# Fitting a minibinder to a bacterial RloB-like protein

The target is a bacterial RloB-like protein: MSKMRKEYDPNKVTRRKRKPIIYIICEGKETETLYFKHFRSRNCLVDIIPISSKHKAAEHLVKHAKSLISQADYYPKDGDQLWCVFDCDDNKDSELQAAVLYAEKHGYKIAYSNPAFEYWYLLHFEKRNGYLKDSAAVIDILKSKGYLENYGKSVDVFEELQGHQAEAVQYAKERVERLSRDQVAVLCRDSNPVTTVYELVEFLNSKRI

The starting minibinder: SEIEKAIIKFLIRQVLARFRERGGGKRLLKLSDSTIEFLIKLFEKEDTKNSKQAVTILKAVLKVKQ

Predicted starting complex, target first:
């Protein structure tokens, strides 16, 4: 629907507003956008728009997000939000720091995973606080333990995850709290493993009726 | 000199704490360029992991402010 407010009777009229839009800018993995599309529903109080970005560097992804919404409906005062979803991957700490500062400059939110987004999936099946080298290592665990045996490009895994989401949120949150007690920043390389994707998931769930 | 070192270490911890906290980057972005440049020079007197991290953050603040 149009971003423009309806012209109104100046005496007083209840104005119909469109649902707030939640843009979710991902690193371009089909699995991530497929995952977030599952939070859409007829009864959701927000419109969820996952968007793939081909940029793997965190700072470039955040700058690309700004470019994408410059020609879109984006009114944060009306409840619209932009979330940047990215991984530690090969980002240097300086690149992660710049991405955080750029996002905060523009009021964007971040969902970060170290080493990679698949760590969020792993937490659905087990509590894991030990070091995880990279995405491939996490995927190997998911497949070899039978958690997501068929995991791969373009595979929709939401059904396998849905019954375990509360546990995943708990494990992710506990890990973030531990890092806080140890005075370790989340948005850095040393936070391995960690994910803040649960914050986005909790927010999206709070908008479902 | 020991008092000066304690003050520098305190300021380094403040920059790191601001960066860790939600919205703290906005506070760092409000610092003037001259203040940021002064803090960078001050922190470079320390050769610690924390001082290097704080300097990297402050340089990123200057870059993002442009």
């Amino acid at each position: 629907m149009s971003k423009m407010r309806k012209e109104y009777d100046p005496n007083k009229v209840t104005r119909r507003k469109r649902k707030p839009i939640i843009y979710i800018i991902c690193e371009g993995k089909e699995t991530e956008t497929l995952y977030f599309k599952h939070f859409r529903s007829r009864n959701c109080l927000v419109d969820i728009i996952p968007i793939s970005s081909k940029h793997k560097a965190a700072e470039h992804l955040v700058k690309h997000a700004k470019s994408l919404i410059s020609q879109a409906d984006y009114y944060p005062k009306d409840g619209d939000q932009l979330w940047c979803v990215f991984d530690c991957d090969d980002n240097k700490d300086s690149e992660l720091q710049a991405a955080v500062l750029y996002a905060e400059k523009h009021g964007y939110k971040i969902a970060y995973s170290n080493p990679a987004f698949e760590y969020w999936y792993l937490l659905h099946f087990e509590k894991r606080n030990g070091y995880l080298k990279d995405s491939a290592a996490v995927i190997d665990i998911l497949k070899s333990k039978g958690y997501l045996e068929n995991y791969g490009k373009s595979v929709d895994v939401f059904e396998e995850l849905q019954g375990h989401q509360a546990e995943a949120v708990q494990y992710a949150k506990e890990r973030v709290e531990r890092l806080s007690r140890d005075q370790v920043a989340v948005l850095c390389r040393d936070s391995n493993p960690v994910t803040t994707v649960y914050e986005l998931v909790e927010f999206l769930n709070s908008k479902r009726i | 000199s020991e008092i000066e070192k304690a003050i520098i270490k305190f300021l380094i911890r403040q920059v790191l704490a601001r960066f860790r906290e939600r919205g703290g980057g906005k506070r760092l972005l409000k610092l003037s360029d001259s203040t940021i440049e002064f803090l960078i020079k001050l922190f470079e007197k320390e050769d610690t992991k924390n001082s290097k991290q704080a300097v990297t953050i402050l340089k990123a603040v200057l870059k993002v402010k442009q």

All structures and outcomes below are computed by a structural model, so they are plausible predictions rather than measurements.

## 1. K49I

Swapping lysine for isoleucine at position 49, in the binder's fourth helix, makes predicted binding much weaker. K49 forms a salt bridge with the target's D190, and the variant has no reliable placement on the target. Isoleucine has no charge to offer an aspartate, so the lost pairing is the likely cause. The starting sequence remains the working design.

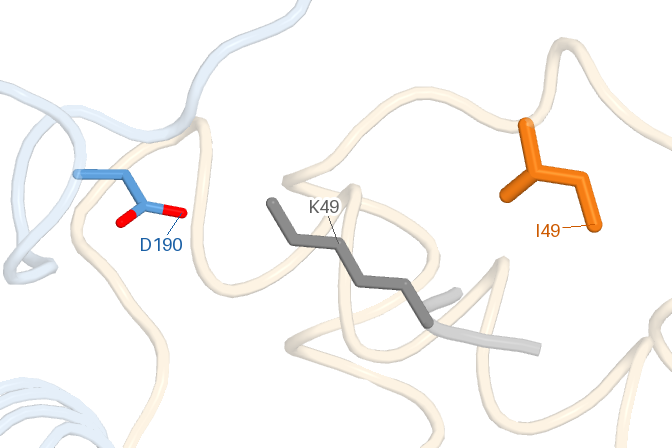
K49I overlaid on the earlier pose beside target D190, with the old side chain gray, the new one orange and the target blue. Only one of the repeated predictions is pictured each time, with dashes for its possible hydrogen bonds; the discussion ignores those that don't recur across predictions.

## 2. R22S

R22S, in the loop after the binder's first helix, lowers predicted affinity. Arginine reaches the target's E199 to form a salt bridge, whereas serine finds no lasting partner. It probably lacks both the length and the charge for the job, and R22 stays.

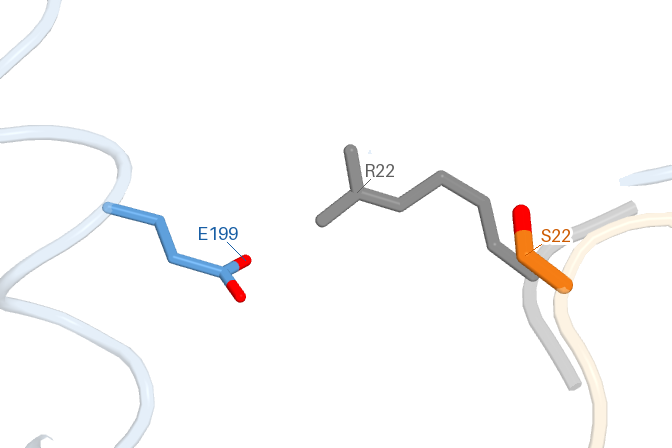
R22S with the target's E199.

## 3. Q53F

Computed binding goes up sharply with Q53F, in the binder's fourth helix. The glutamine only grazes the target's Q97, while phenylalanine rests against D93, Q97 and C188. Its broad ring appears to cover surface that was going unused.

Neighboring contacts adjust too. The binder's F19 gains contact with target A185, and although binder T56 leaves target S94, both T56 and the backbone of I57 now hydrogen-bond to Q97. Q53F enters the working design.

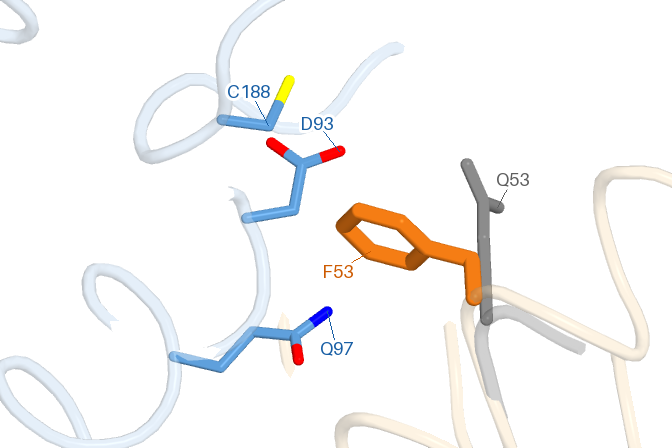
Q53F among target residues D93, Q97 and C188.

## 4. V64Y

V64Y, near the end of the binder's fourth helix, is predicted to impair binding severely. Valine nestles against the target's L101, Y102 and K105. Tyrosine keeps the Y102 contact and the backbone hydrogen bond to K105, but trades the other packing for target E59, K63 and A98, hydrogen-bonding to E59 and K63.

Elsewhere, binder F19 and L29 pick up target L101, while binder A60 loses target Q97. The new hydrogen bonds may be poor compensation for valine's compact fit, and V64 is retained.

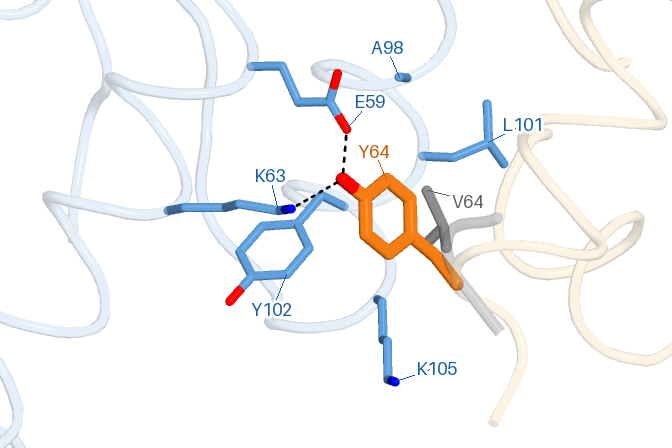
V64Y with target residues E59, K63, A98, L101, Y102 and K105.

## 5. K65L

Predicted affinity is far lower with K65L, at the binder's next-to-last residue. The lysine only brushes the target's K105, yet with leucine the model cannot settle on a binding position. So faint a contact does not explain so large a loss. The swap is dropped.

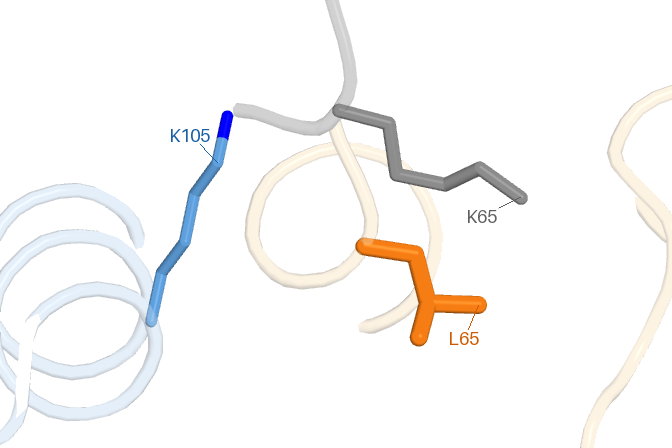
K65L overlaid on the earlier pose, near target K105.

## 6. R22E

Back in the binder's loop, R22E is predicted to diminish binding greatly. The salt bridge to target E199 disappears, and the glutamate merely skims target E104 and K109. Serine removed the positive charge; glutamate reverses it near acidic residues, which may add repulsion to the lost attraction. The working design keeps arginine.

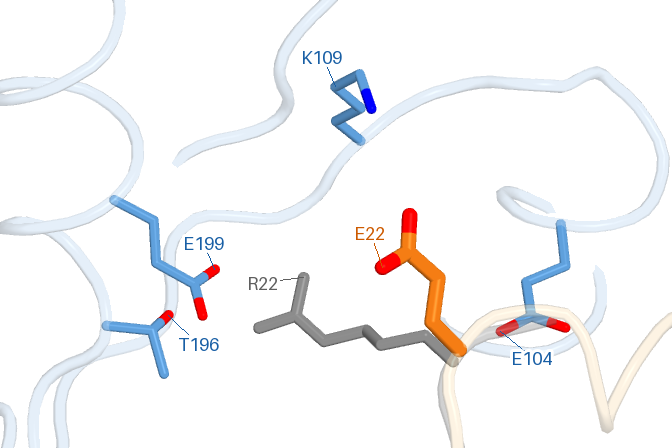
R22E with target residues E104, K109, T196 and E199.

## 7. K65Y

With tyrosine replacing the binder's K65, computed binding falls steeply. The light touch on target K105 goes, and the ring finds no consistent partner.

Farther away, binder F19 gives up target A185, and T56 and I57 lose their hydrogen bonds to target Q97. Binder F53 now meets A185, and T56 meets target D93 and S94, apparently without making up the difference. The harm may therefore be indirect. K65 stays.

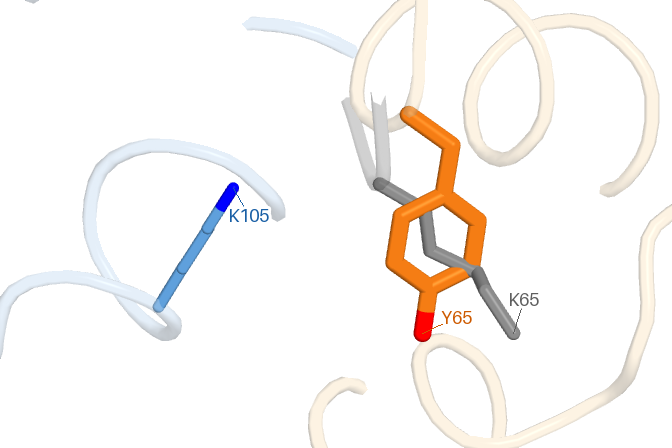
K65Y beside the target's K105.

## 8. G25F

G25F, in the binder's second helix, leaves predicted binding far weaker. The glycine backbone hydrogen-bonds to the target's E104, while the variant yields no trustworthy bound arrangement. Having no side chain probably lets glycine approach where a ring cannot fit, and the working design keeps it.

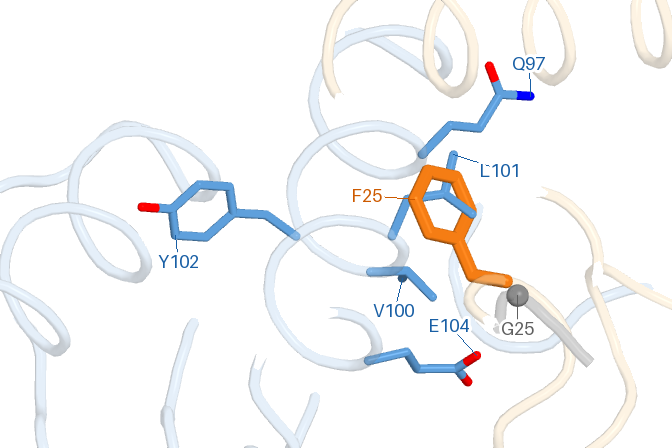
G25F overlaid on the earlier pose, with target Q97, V100, L101, Y102 and E104.

## 9. F53N

Changing the binder's F53 to asparagine lowers predicted affinity by a wide margin. Asparagine hydrogen-bonds to target Q97 but gives up the ring's packing against D93, Q97 and C188.

The changes that accompanied Q53F also reverse: binder F19 loses A185, T56 and I57 lose their hydrogen bonds to Q97, and T56 returns to target S94. With both glutamine and asparagine well behind, this site seems to prefer a large nonpolar surface to an amide. F53 remains.

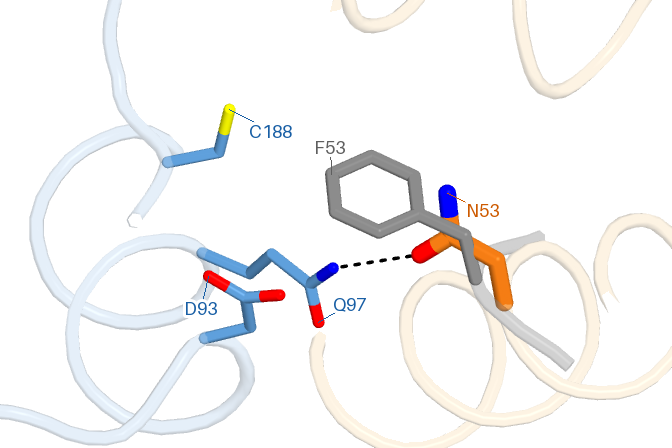
F53N with target residues D93, Q97 and C188.

## 10. F19Y

F19Y, in the binder's first helix, is predicted to improve binding. Tyrosine preserves phenylalanine's contacts with the target's Q97, V100 and A185, and it also leans on L187 and hydrogen-bonds to that residue's backbone. The benefit plausibly comes from the added hydroxyl finding a partner while the ring keeps its place. Y19 joins F53 in the working design.

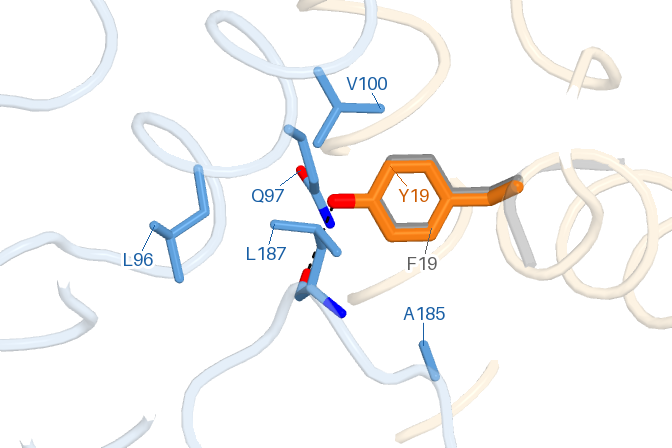
F19Y among target residues L96, Q97, V100, A185 and L187.

## 11. K30A

Predicted affinity is essentially unchanged by K30A, in the binder's second helix. Neither lysine nor alanine holds a persistent contact with the target, so trimming the side chain seems to cost the interface little. The swap is not carried forward.

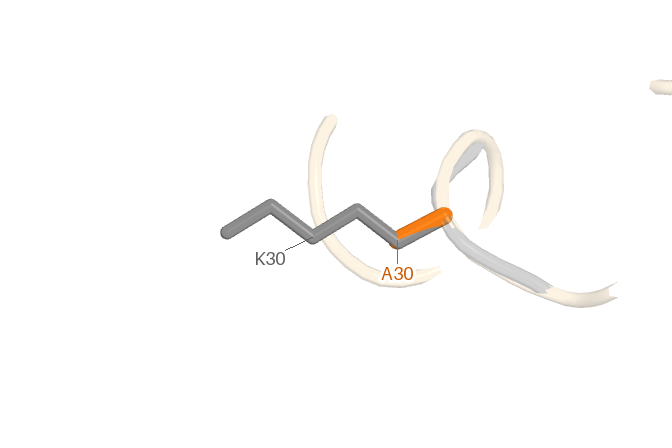
K30A, with no target residue close enough to draw.

## 12. G23N

G23N, in the binder's loop, sends computed binding sharply down. Glycine's backbone hydrogen bond to target E104 gives way to a glancing contact, and the binder shifts on the target. Its Y19 loses packing against target V100 and L187, and its T56 loses the hydrogen bond to Q97.

The loop may need glycine's small size or backbone flexibility to seat the rest of the interface. G23 is kept.

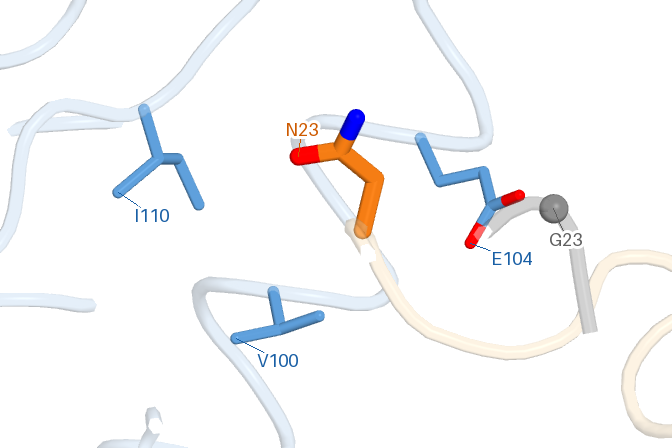
G23N with the old binder overlaid on the new pose, near target V100, E104 and I110.

## 13. K26L

With K26L, in the binder's second helix, predicted binding stays about level. Lysine lies against target E104 and makes a backbone hydrogen bond to it; leucine retains only the packing. This suggests that lysine's charge adds little here and that another hydrocarbon surface can stand in. The working design keeps K26.

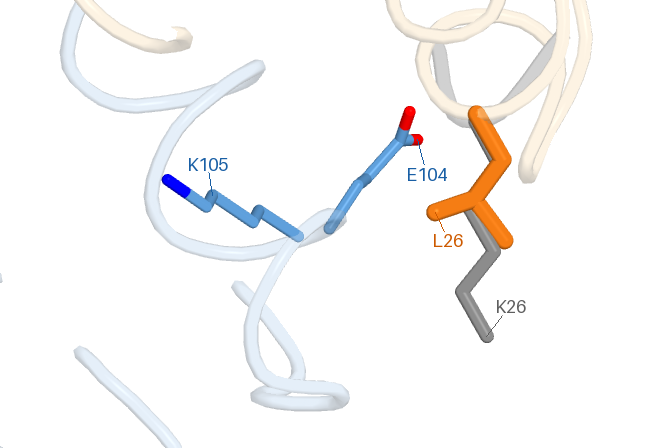
K26L beside target E104 and K105.

## 14. K65E

Reversing the charge at the binder's tail with K65E is predicted to impair binding heavily. Glutamate might seem a natural partner for target K105, which the lysine grazes, but the variant cannot be placed with any certainty. Aliphatic, aromatic and acidic replacements have all fared badly, for reasons the direct contacts do not reveal. Lysine stays.

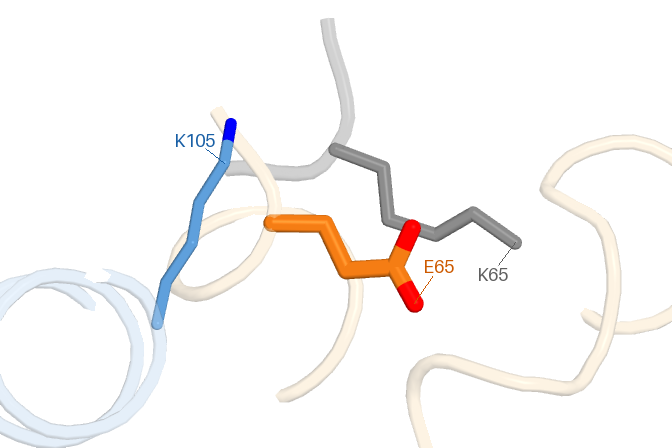
K65E overlaid on the earlier pose, near target K105.

## 15. E21D

Shortening the binder's loop residue E21 to aspartate gives much lower predicted affinity. Both side chains make only marginal contact with target E104. Elsewhere, however, binder K26 loses its backbone hydrogen bond to E104, and T56 exchanges its hydrogen bond to target Q97 for packing against S94 and Q97. Aspartate may favor a different loop shape, disturbing contacts beyond its own reach. E21 is retained.

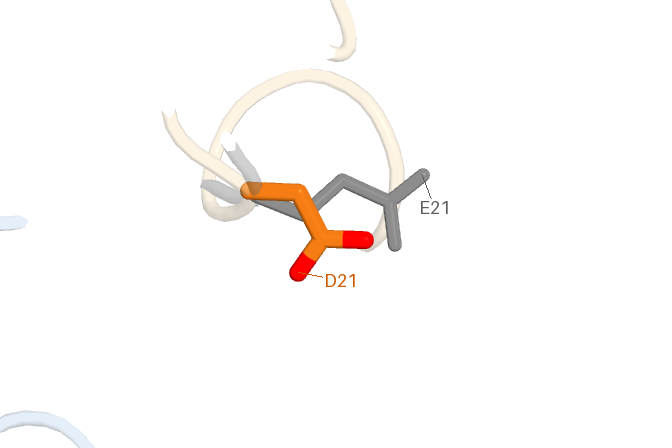
E21D, with no target residue close enough to draw.

## What this target wants from a binder

The best design carries Q53F and F19Y, and has a confidently modelled interface and much stronger predicted binding than the start: SEIEKAIIKFLIRQVLARYRERGGGKRLLKLSDSTIEFLIKLFEKEDTKNSKFAVTILKAVLKVKQ

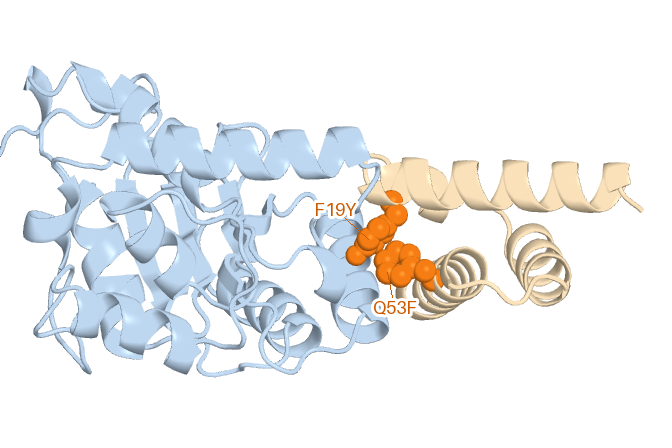
The final complex, with the target pale blue, the binder pale orange and the side chains changed by F19Y and Q53F as orange spheres.

The predictions favor aromatic side chains that span from the target's helix around Q97 to its loop around A185–C188. On the binder, that means phenylalanine at 53 and tyrosine at 19, which adds a hydrogen bond to the backbone of target L187. Binder T56, I57 and A60 also meet Q97, while compact valines at 61 and 64 cover target L101.

Around this core, the predictions favor long, positive side chains at binder positions 22 and 49, paired with target E199 and D190. Binder K63 also pairs with target E59, though no variant tests it. Glycine is preferred at 23 and 25, where the binder's backbone hydrogen-bonds to target E104.

The modelled outcomes argue against amides at 53, added bulk at 23, 25 or 64, and loss of the positive charge at 22 or 49. K26L and K30A are tolerated, but sparse contact does not make a position free to change: the binder's E21 and K65 hardly reach the target, yet every swap tried there is predicted to weaken binding greatly.